Designing a nanobody against a Roadblock/LAMTOR2 domain

The target was a Roadblock/LAMTOR2 domain-containing protein, or possibly one domain of it, from the archaeal family Natrialbaceae.

Target sequence: MTDPDSTYGEVVAYARDDLGDDLRAVDYFDSTEYASLYIRDDVAGLYTESEFERMSVERMSNLLNVSFFEGIYDVGDFQYSVRRFDEALLIFIPVSDSSGLVISTEVDLSTSIVRFAEECFDLAQAATE

The binder was a nanobody, numbered here sequentially along its chain.

Starting design: QVQLQESGGGLVQAGGSLRLSCAASGTTVSGKSMGWYRQAPGKQREWVAGIFVIDSTSYADFVKGRFTISRDNAKNTVFLQMNSLKPEDTAVYYCNRIIRRFNGQEQPWGKGTQVTVSS

A model of the two together, with the target as the first chain:
Amino acid sequence: MTDPDSTYGEVVAYARDDLGDDLRAVDYFDSTEYASLYIRDDVAGLYTESEFERMSVERMSNLLNVSFFEGIYDVGDFQYSVRRFDEALLIFIPVSDSSGLVISTEVDLSTSIVRFAEECFDLAQAATE
Amino acid sequence: QVQLQESGGGLVQAGGSLRLSCAASGTTVSGKSMGWYRQAPGKQREWVAGIFVIDSTSYADFVKGRFTISRDNAKNTVFLQMNSLKPEDTAVYYCNRIIRRFNGQEQPWGKGTQVTVSS
């Protein structure tokens, strides 16, 4: 994977089309970098050093937990998870053993978060084929 | 080798306009999240504007309504149109991908282009 911007552009396009202004951000991360693929205008001013540090910890935790939970639950491969906070939903989608997407949305969506996350996962998988 | 070369800066009076260019080589700007940043003397580099993979745009509050980011895929170039310039906009302006590197590694930056706004 040499360029996550190009690779995951279809995920961003779908997320924008489906969620509109409820989409806050789409980010990619791997072991070396964190790339912002989309940031909603009013969210861009909220990215501070402490928020970046906290986001980095969360992303690392998510990746470490994938293999662990797959080993315990025997219900197939991990696909995505959704975490709910007071002001945002965070959807984590692993795209390799060492990389993932995080999609941030408003908390009260007019569409099903499960259907949205499933489609983002399918598009992310198709992008790496 | 990926290279980003900023140009278009200069000296301008307050209220004036400038258009900055960021010409890319060794990569394409089409479909990438690209940003403009600025650094005034003694200050940290700060994000100014971004254009994302789907051509949506975002702006820092201090430039909203005055600056416009765009790109021309045929020229492989990202632009920053700066209108209604203020002395506070005086800085070196840089373009780059909108990324953050881990473990103290910095993304490579170009030389930038100096913008000086006189009162």
């Amino acid at each position: 994977m040499t360029d996550p911007d190009s690779t995951y552009g279809e995920v961003v396009a779908y997320a924008r089309d489906d969620l509109g202004d409820d989409l806050r951000a789409v980010d990619y991360f791997d072991s070396t970098e964190y790339a912002s693929l989309y940031i909603r205008d009013d969210v861009a001013g909220l990215y501070t050093e402490s928020e970046f540090e906290r986001m980095s910890v969360e992303r690392m935790s998510n990746l470490l937990n994938v293999s662990f939970f797959e080993g315990i639950y025997d219900v197939g491969d991990f696909q995505y998870s959704v975490r709910r906070f007071d002001e945002a939903l965070l959807i984590f989608i692993p795209v390799s053993d060492s990389s993932g997407l995080v999609i941030s949305t408003e908390v009260d969506l007019s569409t099903s978060i499960v259907r949205f996350a499933e489609e983002c996962f399918d598009l992310a998988q198709a992008a790496t084929e | 080798q990926v290279q980003l070369q900023e140009s278009g800066g200069g000296l301008v009076q307050a209220g004036g306009s400038l258009r900055l260019s960021c010409a890319a080589s060794g990569t394409t700007v089409s479909g990438k999240s690209m940003g403009w940043y600025r650094q005034a003397p003694g200050k940290q580099r700060e994000w100014v504007a971004g254009i994302f993979v789907i051509d949506s745009t975002s702006y820092a509050d201090f430039v909203k309504g005055r600056f416009t980011i765009s790109r021309d895929n045929a020229k492989n170039t990202v632009f920053l149109q700066m209108n209604s310039l203020k002395p506070e906009d005086t800085a070196v302006y840089y373009c780059n991908r909108i990324i953050r590197r881990f473990n103290g590694q910095e993304q490579p930056w170009g030389k930038g282009t100096q913008v000086t706004v006189s009162s």

The site centred on a target strand running from Glu33 to Ile39, flanked by loops and helices. It mixed acidic residues, including Asp3, Asp5, Glu33, Asp41 and Glu49, with nonpolar ones such as Val12, Leu37 and Phe52. All structures and binding effects described here were computed rather than measured. Each trial was compared with the working design, the best one up to that point.

Trial 1. Grafting I99L onto the starting design loosened its predicted grip on the target. Ile99, in the binder's CDR3, had packed against target Ala35, and the variant could not be placed reliably. Leucine is the same size but branches farther from the backbone, so its shape may have suited this spot less well.

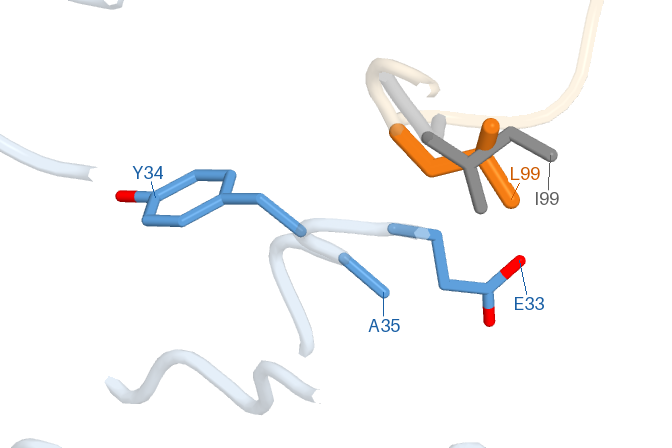
I99L near target Glu33, Tyr34 and Ala35, with the old side chain in gray, the new one in orange and target residues in blue. These views use one predicted model apiece and draw its polar contacts as dashes; the text counts only contacts that most of the models share.

Trial 2. Applied to the working design, G31A/I54M was predicted to disfavor binding strongly. Gly31 in CDR1 had only grazed target Asp5 and Ser6, while Ile54 in CDR2 had rested on Val12, Ala13 and Arg16 of a target helix. No trustworthy binding mode emerged, and the paired changes could not be judged separately.

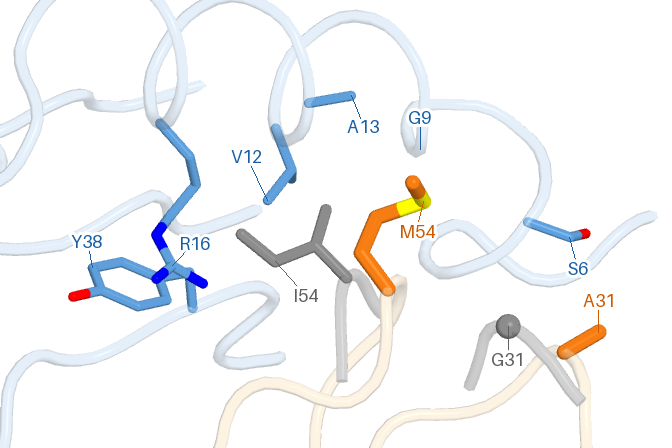
G31A/I54M, with target Ser6, Val12, Ala13 and Arg16.

Trial 3. On this prediction, R101N would make binding much weaker. Arg101 in CDR3 had lain against target Glu33 and formed a salt bridge with it. The variant's position was uncertain, but short, neutral asparagine plausibly suited these acidic surroundings less well than a long, positive side chain.

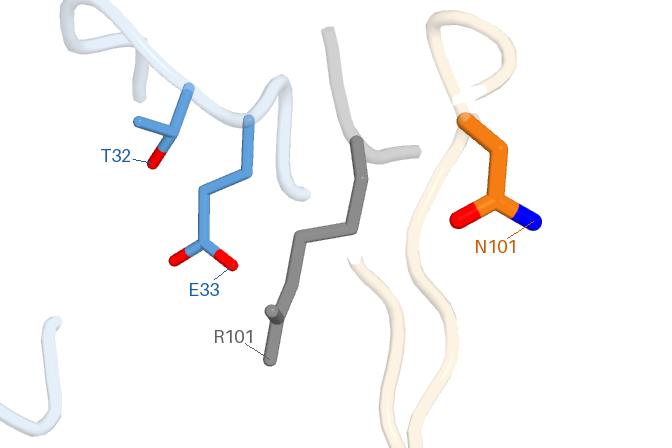
R101N beside target Thr32 and Glu33.

Trial 4. Introducing S58V greatly loosened the modelled grip. Ser58 in CDR2 had hydrogen-bonded to the backbone of target Ile39 and Asp41. Valine is bulkier and has no hydroxyl to make such bonds, which may explain why no convincing complex was found.

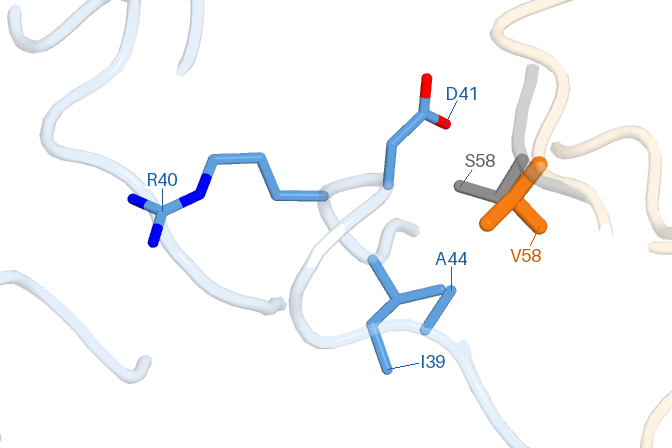
S58V near target Ile39, Arg40 and Asp41.

Trial 5. F52W/F102L was predicted to favor binding, and the pair joined the working design. In CDR2, Trp52 kept the phenylalanine's packing on target Leu37, Tyr38 and Ile39, reached Ser36, and hydrogen-bonded to the Ile39 backbone, as an indole NH can. Binder Val53 gained packing and a backbone bond with target Leu37, while binder Ser58 lost its bond to Asp41. In CDR3, Leu102 kept a backbone bond to target Thr32 and packing on Thr32, Glu33 and Ser56, but gave up target Ser31, Tyr34 and Phe52. Neither change was tested alone, so the credit belonged to the pair.

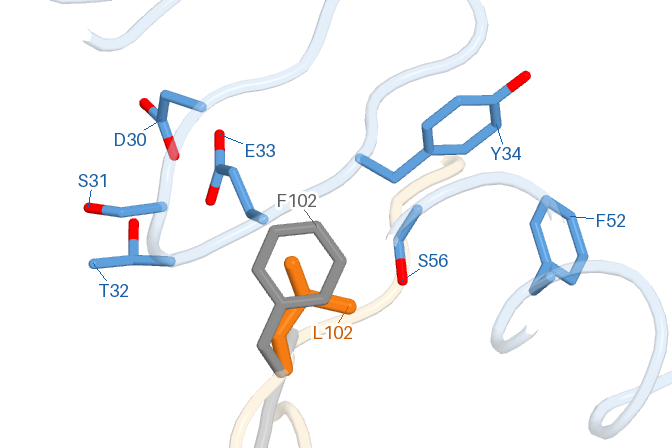
F102L among target Thr32, Glu33, Tyr34, Phe52 and Ser56.

Trial 6. By the computation, R100W would make binding weaker. Arg100 in CDR3 had packed on target Glu49 and Phe52 and formed a salt bridge with Glu49. Tryptophan kept the backbone bond to target Tyr34 and packed on Tyr34, Tyr47 and Phe52. In this design, the added aromatic contact apparently did not repay the lost charge pair.

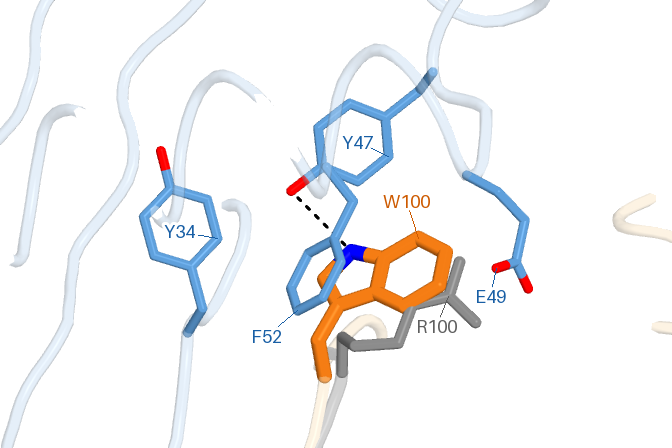
R100W with target Tyr34, Tyr47, Glu49 and Phe52.

Trial 7. Grafting I54L/Y59D onto the working design sharply loosened its predicted grip. In CDR2, Ile54 had packed on the target's Val12 helix, and Tyr59 had bonded through its backbone to target Asp41. The variant had no dependable placement. Altered packing or a new negative charge near Asp41 could have been responsible.

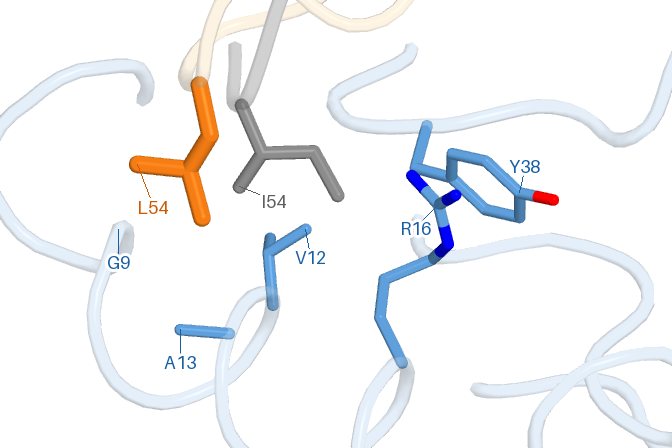
I54L beside target Val12, Ala13 and Arg16.

Trial 8. Applied to the working design, V53W was expected to disfavor binding heavily. Val53 had sat among target Asp5, Val12 and Leu37, with a backbone bond to Leu37. The modelling did not settle on a complex, probably because tryptophan was too large for the space valine had filled.

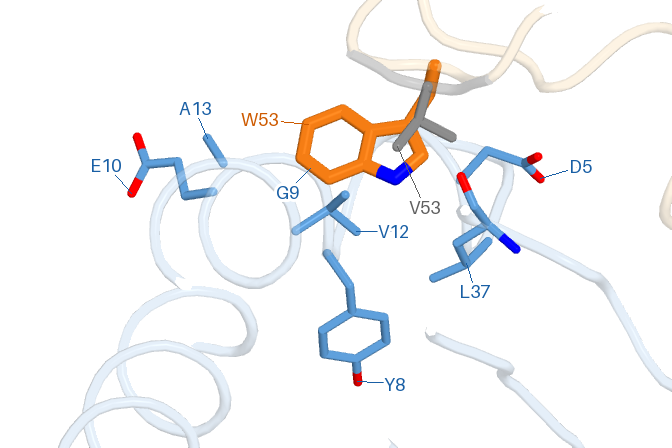
V53W laid onto the earlier design's pose, near target Asp5, Tyr8, Val12 and Leu37.

Trial 9. On this prediction, R101D would make binding much weaker. The change replaced the salt-bridge partner of target Glu33 with a like charge, and the binder could no longer be positioned with confidence. Together with R101N, this suggested a preference for positive charge here.

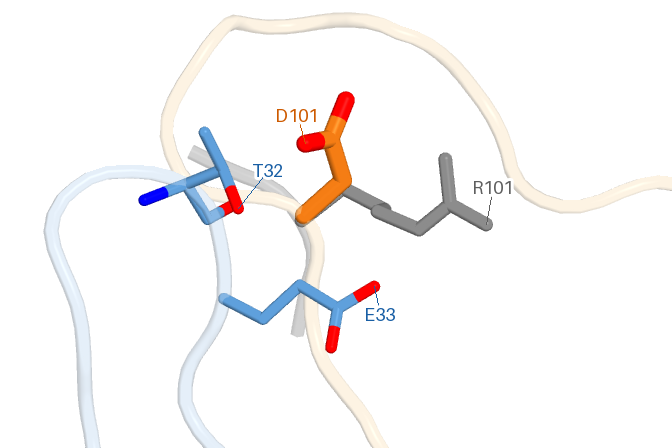
R101D beside target Thr32 and Glu33.

Trial 10. Adding I98N improved the modelled grip, and the change was kept. Like isoleucine, Asn98 in CDR3 made a backbone-to-backbone bond with target Ser36. Elsewhere, binder Ser33 lost its bond to target Leu37, and binder Arg97 lost its salt bridge to Glu33. The contacts did not explain the gain.

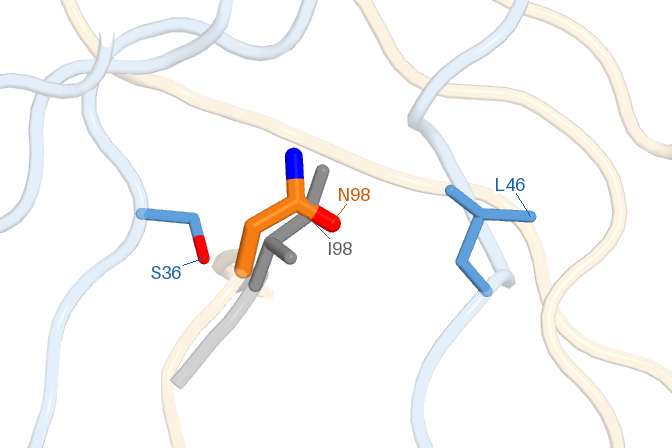
I98N with target Ser36 and Leu46.

Trial 11. S58D was predicted to disfavor binding strongly. Aspartate lost the serine's bonding to the target backbone and put a negative charge close to target Asp41. Binder Tyr59 lost its bond to Asp41 and framework Trp47 left target Ala44, although Arg97 regained Glu33. Repulsion probably added to the loss of the hydroxyl, which valine had also lacked.

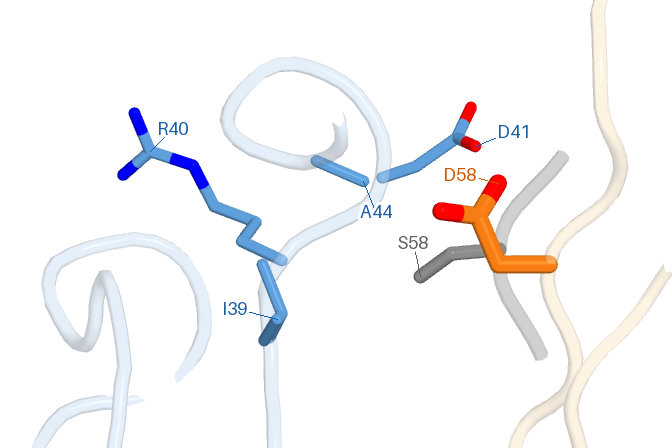
S58D near target Ile39, Asp41 and Ala44.

Trial 12. By the computation, G31A alone would make binding much weaker. Glycine and alanine both merely brushed target Asp5, so the contacts offered no explanation. Glycine may have allowed CDR1 a backbone shape that alanine resists. This change might also have accounted for trial 2, leaving the effect of I54M unknown.

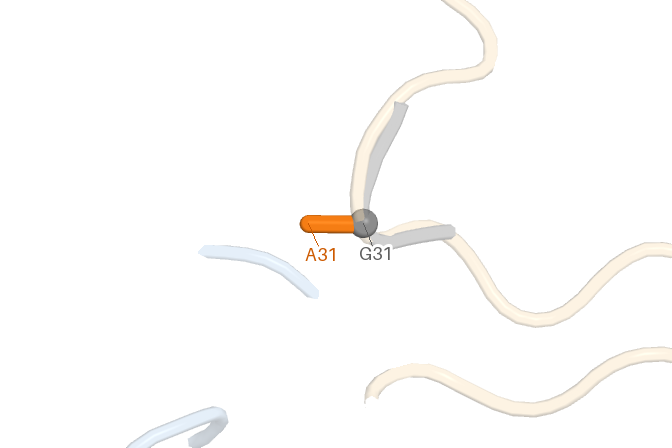
G31A, with no target residue close enough to be drawn.

Trial 13. Grafting S33K/V53W onto the working design greatly loosened its predicted grip. Ser33 in CDR1 had bonded through its backbone to target Asp5 and had also bonded to the Ser36 backbone, while Val53 lay against Leu37. No reliable complex resulted. V53W had already been damaging alone, so little could be inferred about the lysine.

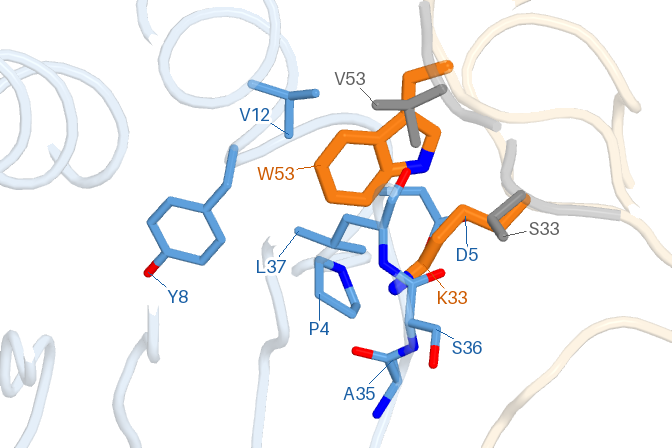
S33K/V53W laid onto the earlier design's pose, near target Asp5, Val12, Ser36 and Leu37.

Trial 14. Applied to the working design, S33N was expected to disfavor binding severely, and its placement was left in doubt. Asparagine can form hydrogen bonds but is larger than serine. The position between target Asp5 and Ser36 therefore seemed to need small size as well as polarity.

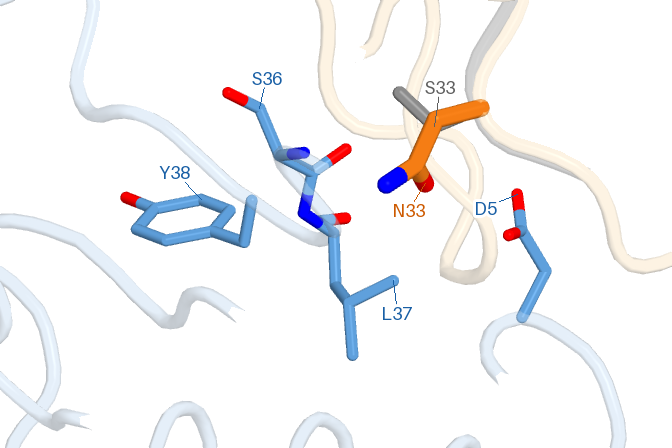
S33N laid onto the earlier design's pose, near target Asp5, Ser36 and Leu37.

Trial 15. On this prediction, R97I/R100V would make binding much weaker. In CDR3, Arg97 had formed salt bridges with target Asp3 and Asp5, and Arg100 with Glu49. The variant gave no credible binding mode. Removing two positive charges facing an acidic surface was a likely cause, though their shares could not be separated.

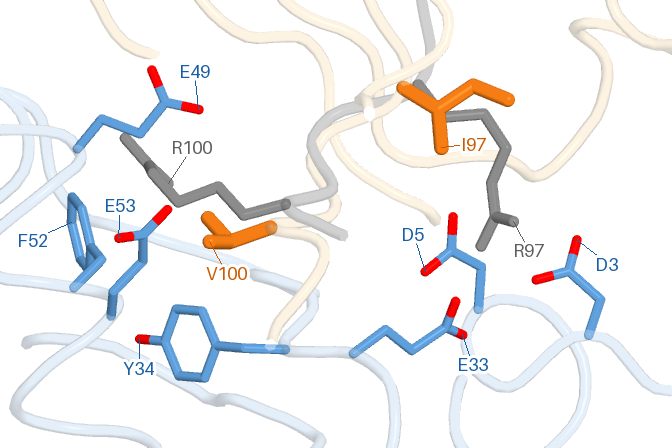
R97I/R100V with target Asp3, Asp5, Glu49 and Phe52.

Trial 16. Introducing K32Y/R101Y sharply loosened the modelled grip. Lys32 in CDR1 had paired with target Asp3 and packed on Asp5, and Arg101 had paired with Glu33. With two neutral rings in their place, the binder's position was unresolved. This fitted the earlier results at position 101 but did not isolate the role of Lys32.

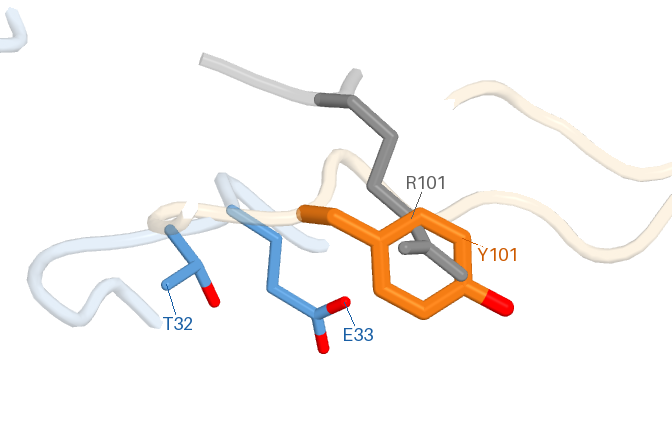
R101Y laid onto the earlier design's pose, beside target Thr32 and Glu33.

Trial 17. I99H was predicted to favor binding and entered the working design. Histidine kept the packing on target Ala35 and added hydrogen bonds to Asp5 and Glu33, which neither isoleucine nor leucine side chains can make. These bonds probably outweighed the loss of the salt bridges from binder Lys32 to Asp3 and from binder Arg101 to Glu33. Any value in Arg101 thus seemed to go beyond that one bridge.

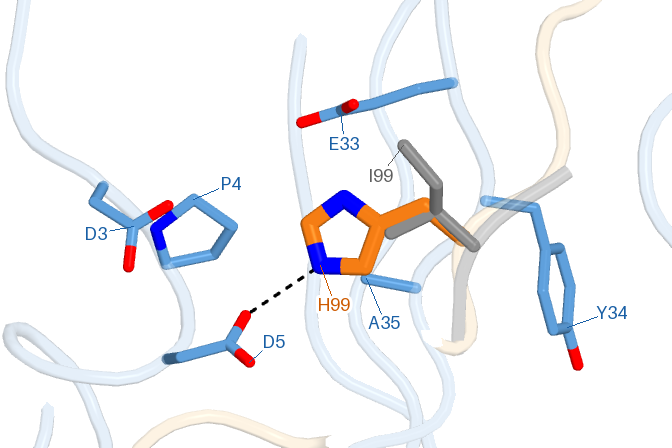
I99H among target Asp5, Glu33 and Ala35.

Trial 18. By the computation, R100W would now make binding about the same, and it was not kept. Tryptophan again lost the bridge to target Glu49 while retaining the Tyr34 backbone bond and Phe52 packing. This time binder Lys32 regained target Asp3, His99 packed on Pro4, and Asn103 bonded through its backbone to Glu53. These gains may have offset the cost seen in trial 6, suggesting that a change's effect depended on its neighbours.

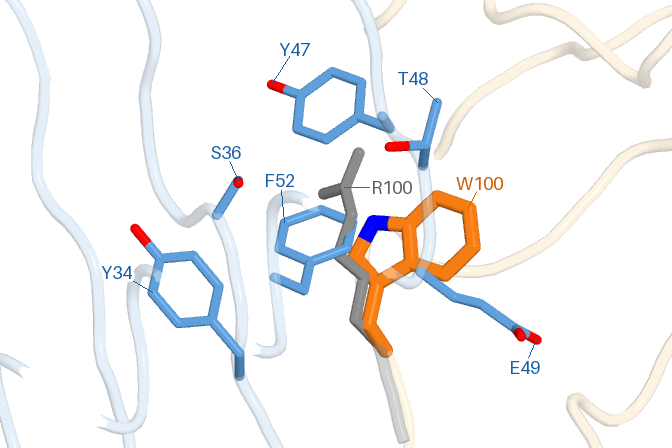
R100W with target Tyr34, Glu49 and Phe52.

The best design overall carried F52W/I98N/I99H/F102L. It was predicted to bind far better than the start, with a confidently modelled interface.

Final design: QVQLQESGGGLVQAGGSLRLSCAASGTTVSGKSMGWYRQAPGKQREWVAGIWVIDSTSYADFVKGRFTISRDNAKNTVFLQMNSLKPEDTAVYYCNRNHRRLNGQEQPWGKGTQVTVSS

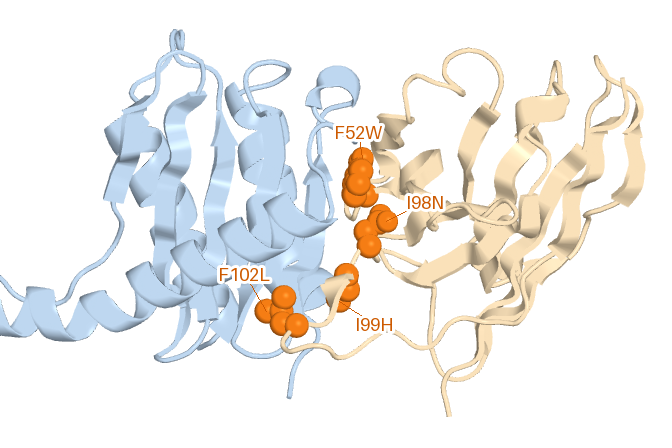
The final complex, with the target in pale blue, the binder in pale orange and the side chains that differ from the start as orange spheres.

The predictions favored a binder that followed the target's strand with backbone hydrogen bonds, from binder Leu102, Arg100, Asn98 and Val53 to target Thr32, Tyr34, Ser36 and Leu37, respectively. Around this core they favored Trp52 along the strand, tested only together with Leu102, and a compact Val53. Binder Ile54 covered the Val12 helix, although it was never varied alone. Polar side chains did well at binder positions 98 and 99, where histidine could reach target Asp5 and Glu33 while still covering Ala35.

The acidic surface appeared to favor positive partners: binder Arg97 at Asp3 and Asp5, framework Lys64 (never varied) at Asp41, and Arg101 near Glu33. Position 100 accepted tryptophan in one setting but did no better than with arginine. Small residues were preferred elsewhere, with glycine at binder position 31 and serine at 33 and 58. The predictions argued against added bulk at 31, 33 and 53, against leucine at 99, against losing the hydroxyl at 58 or the arginine at 101, and against placing a negative charge beside target Glu33 or Asp41.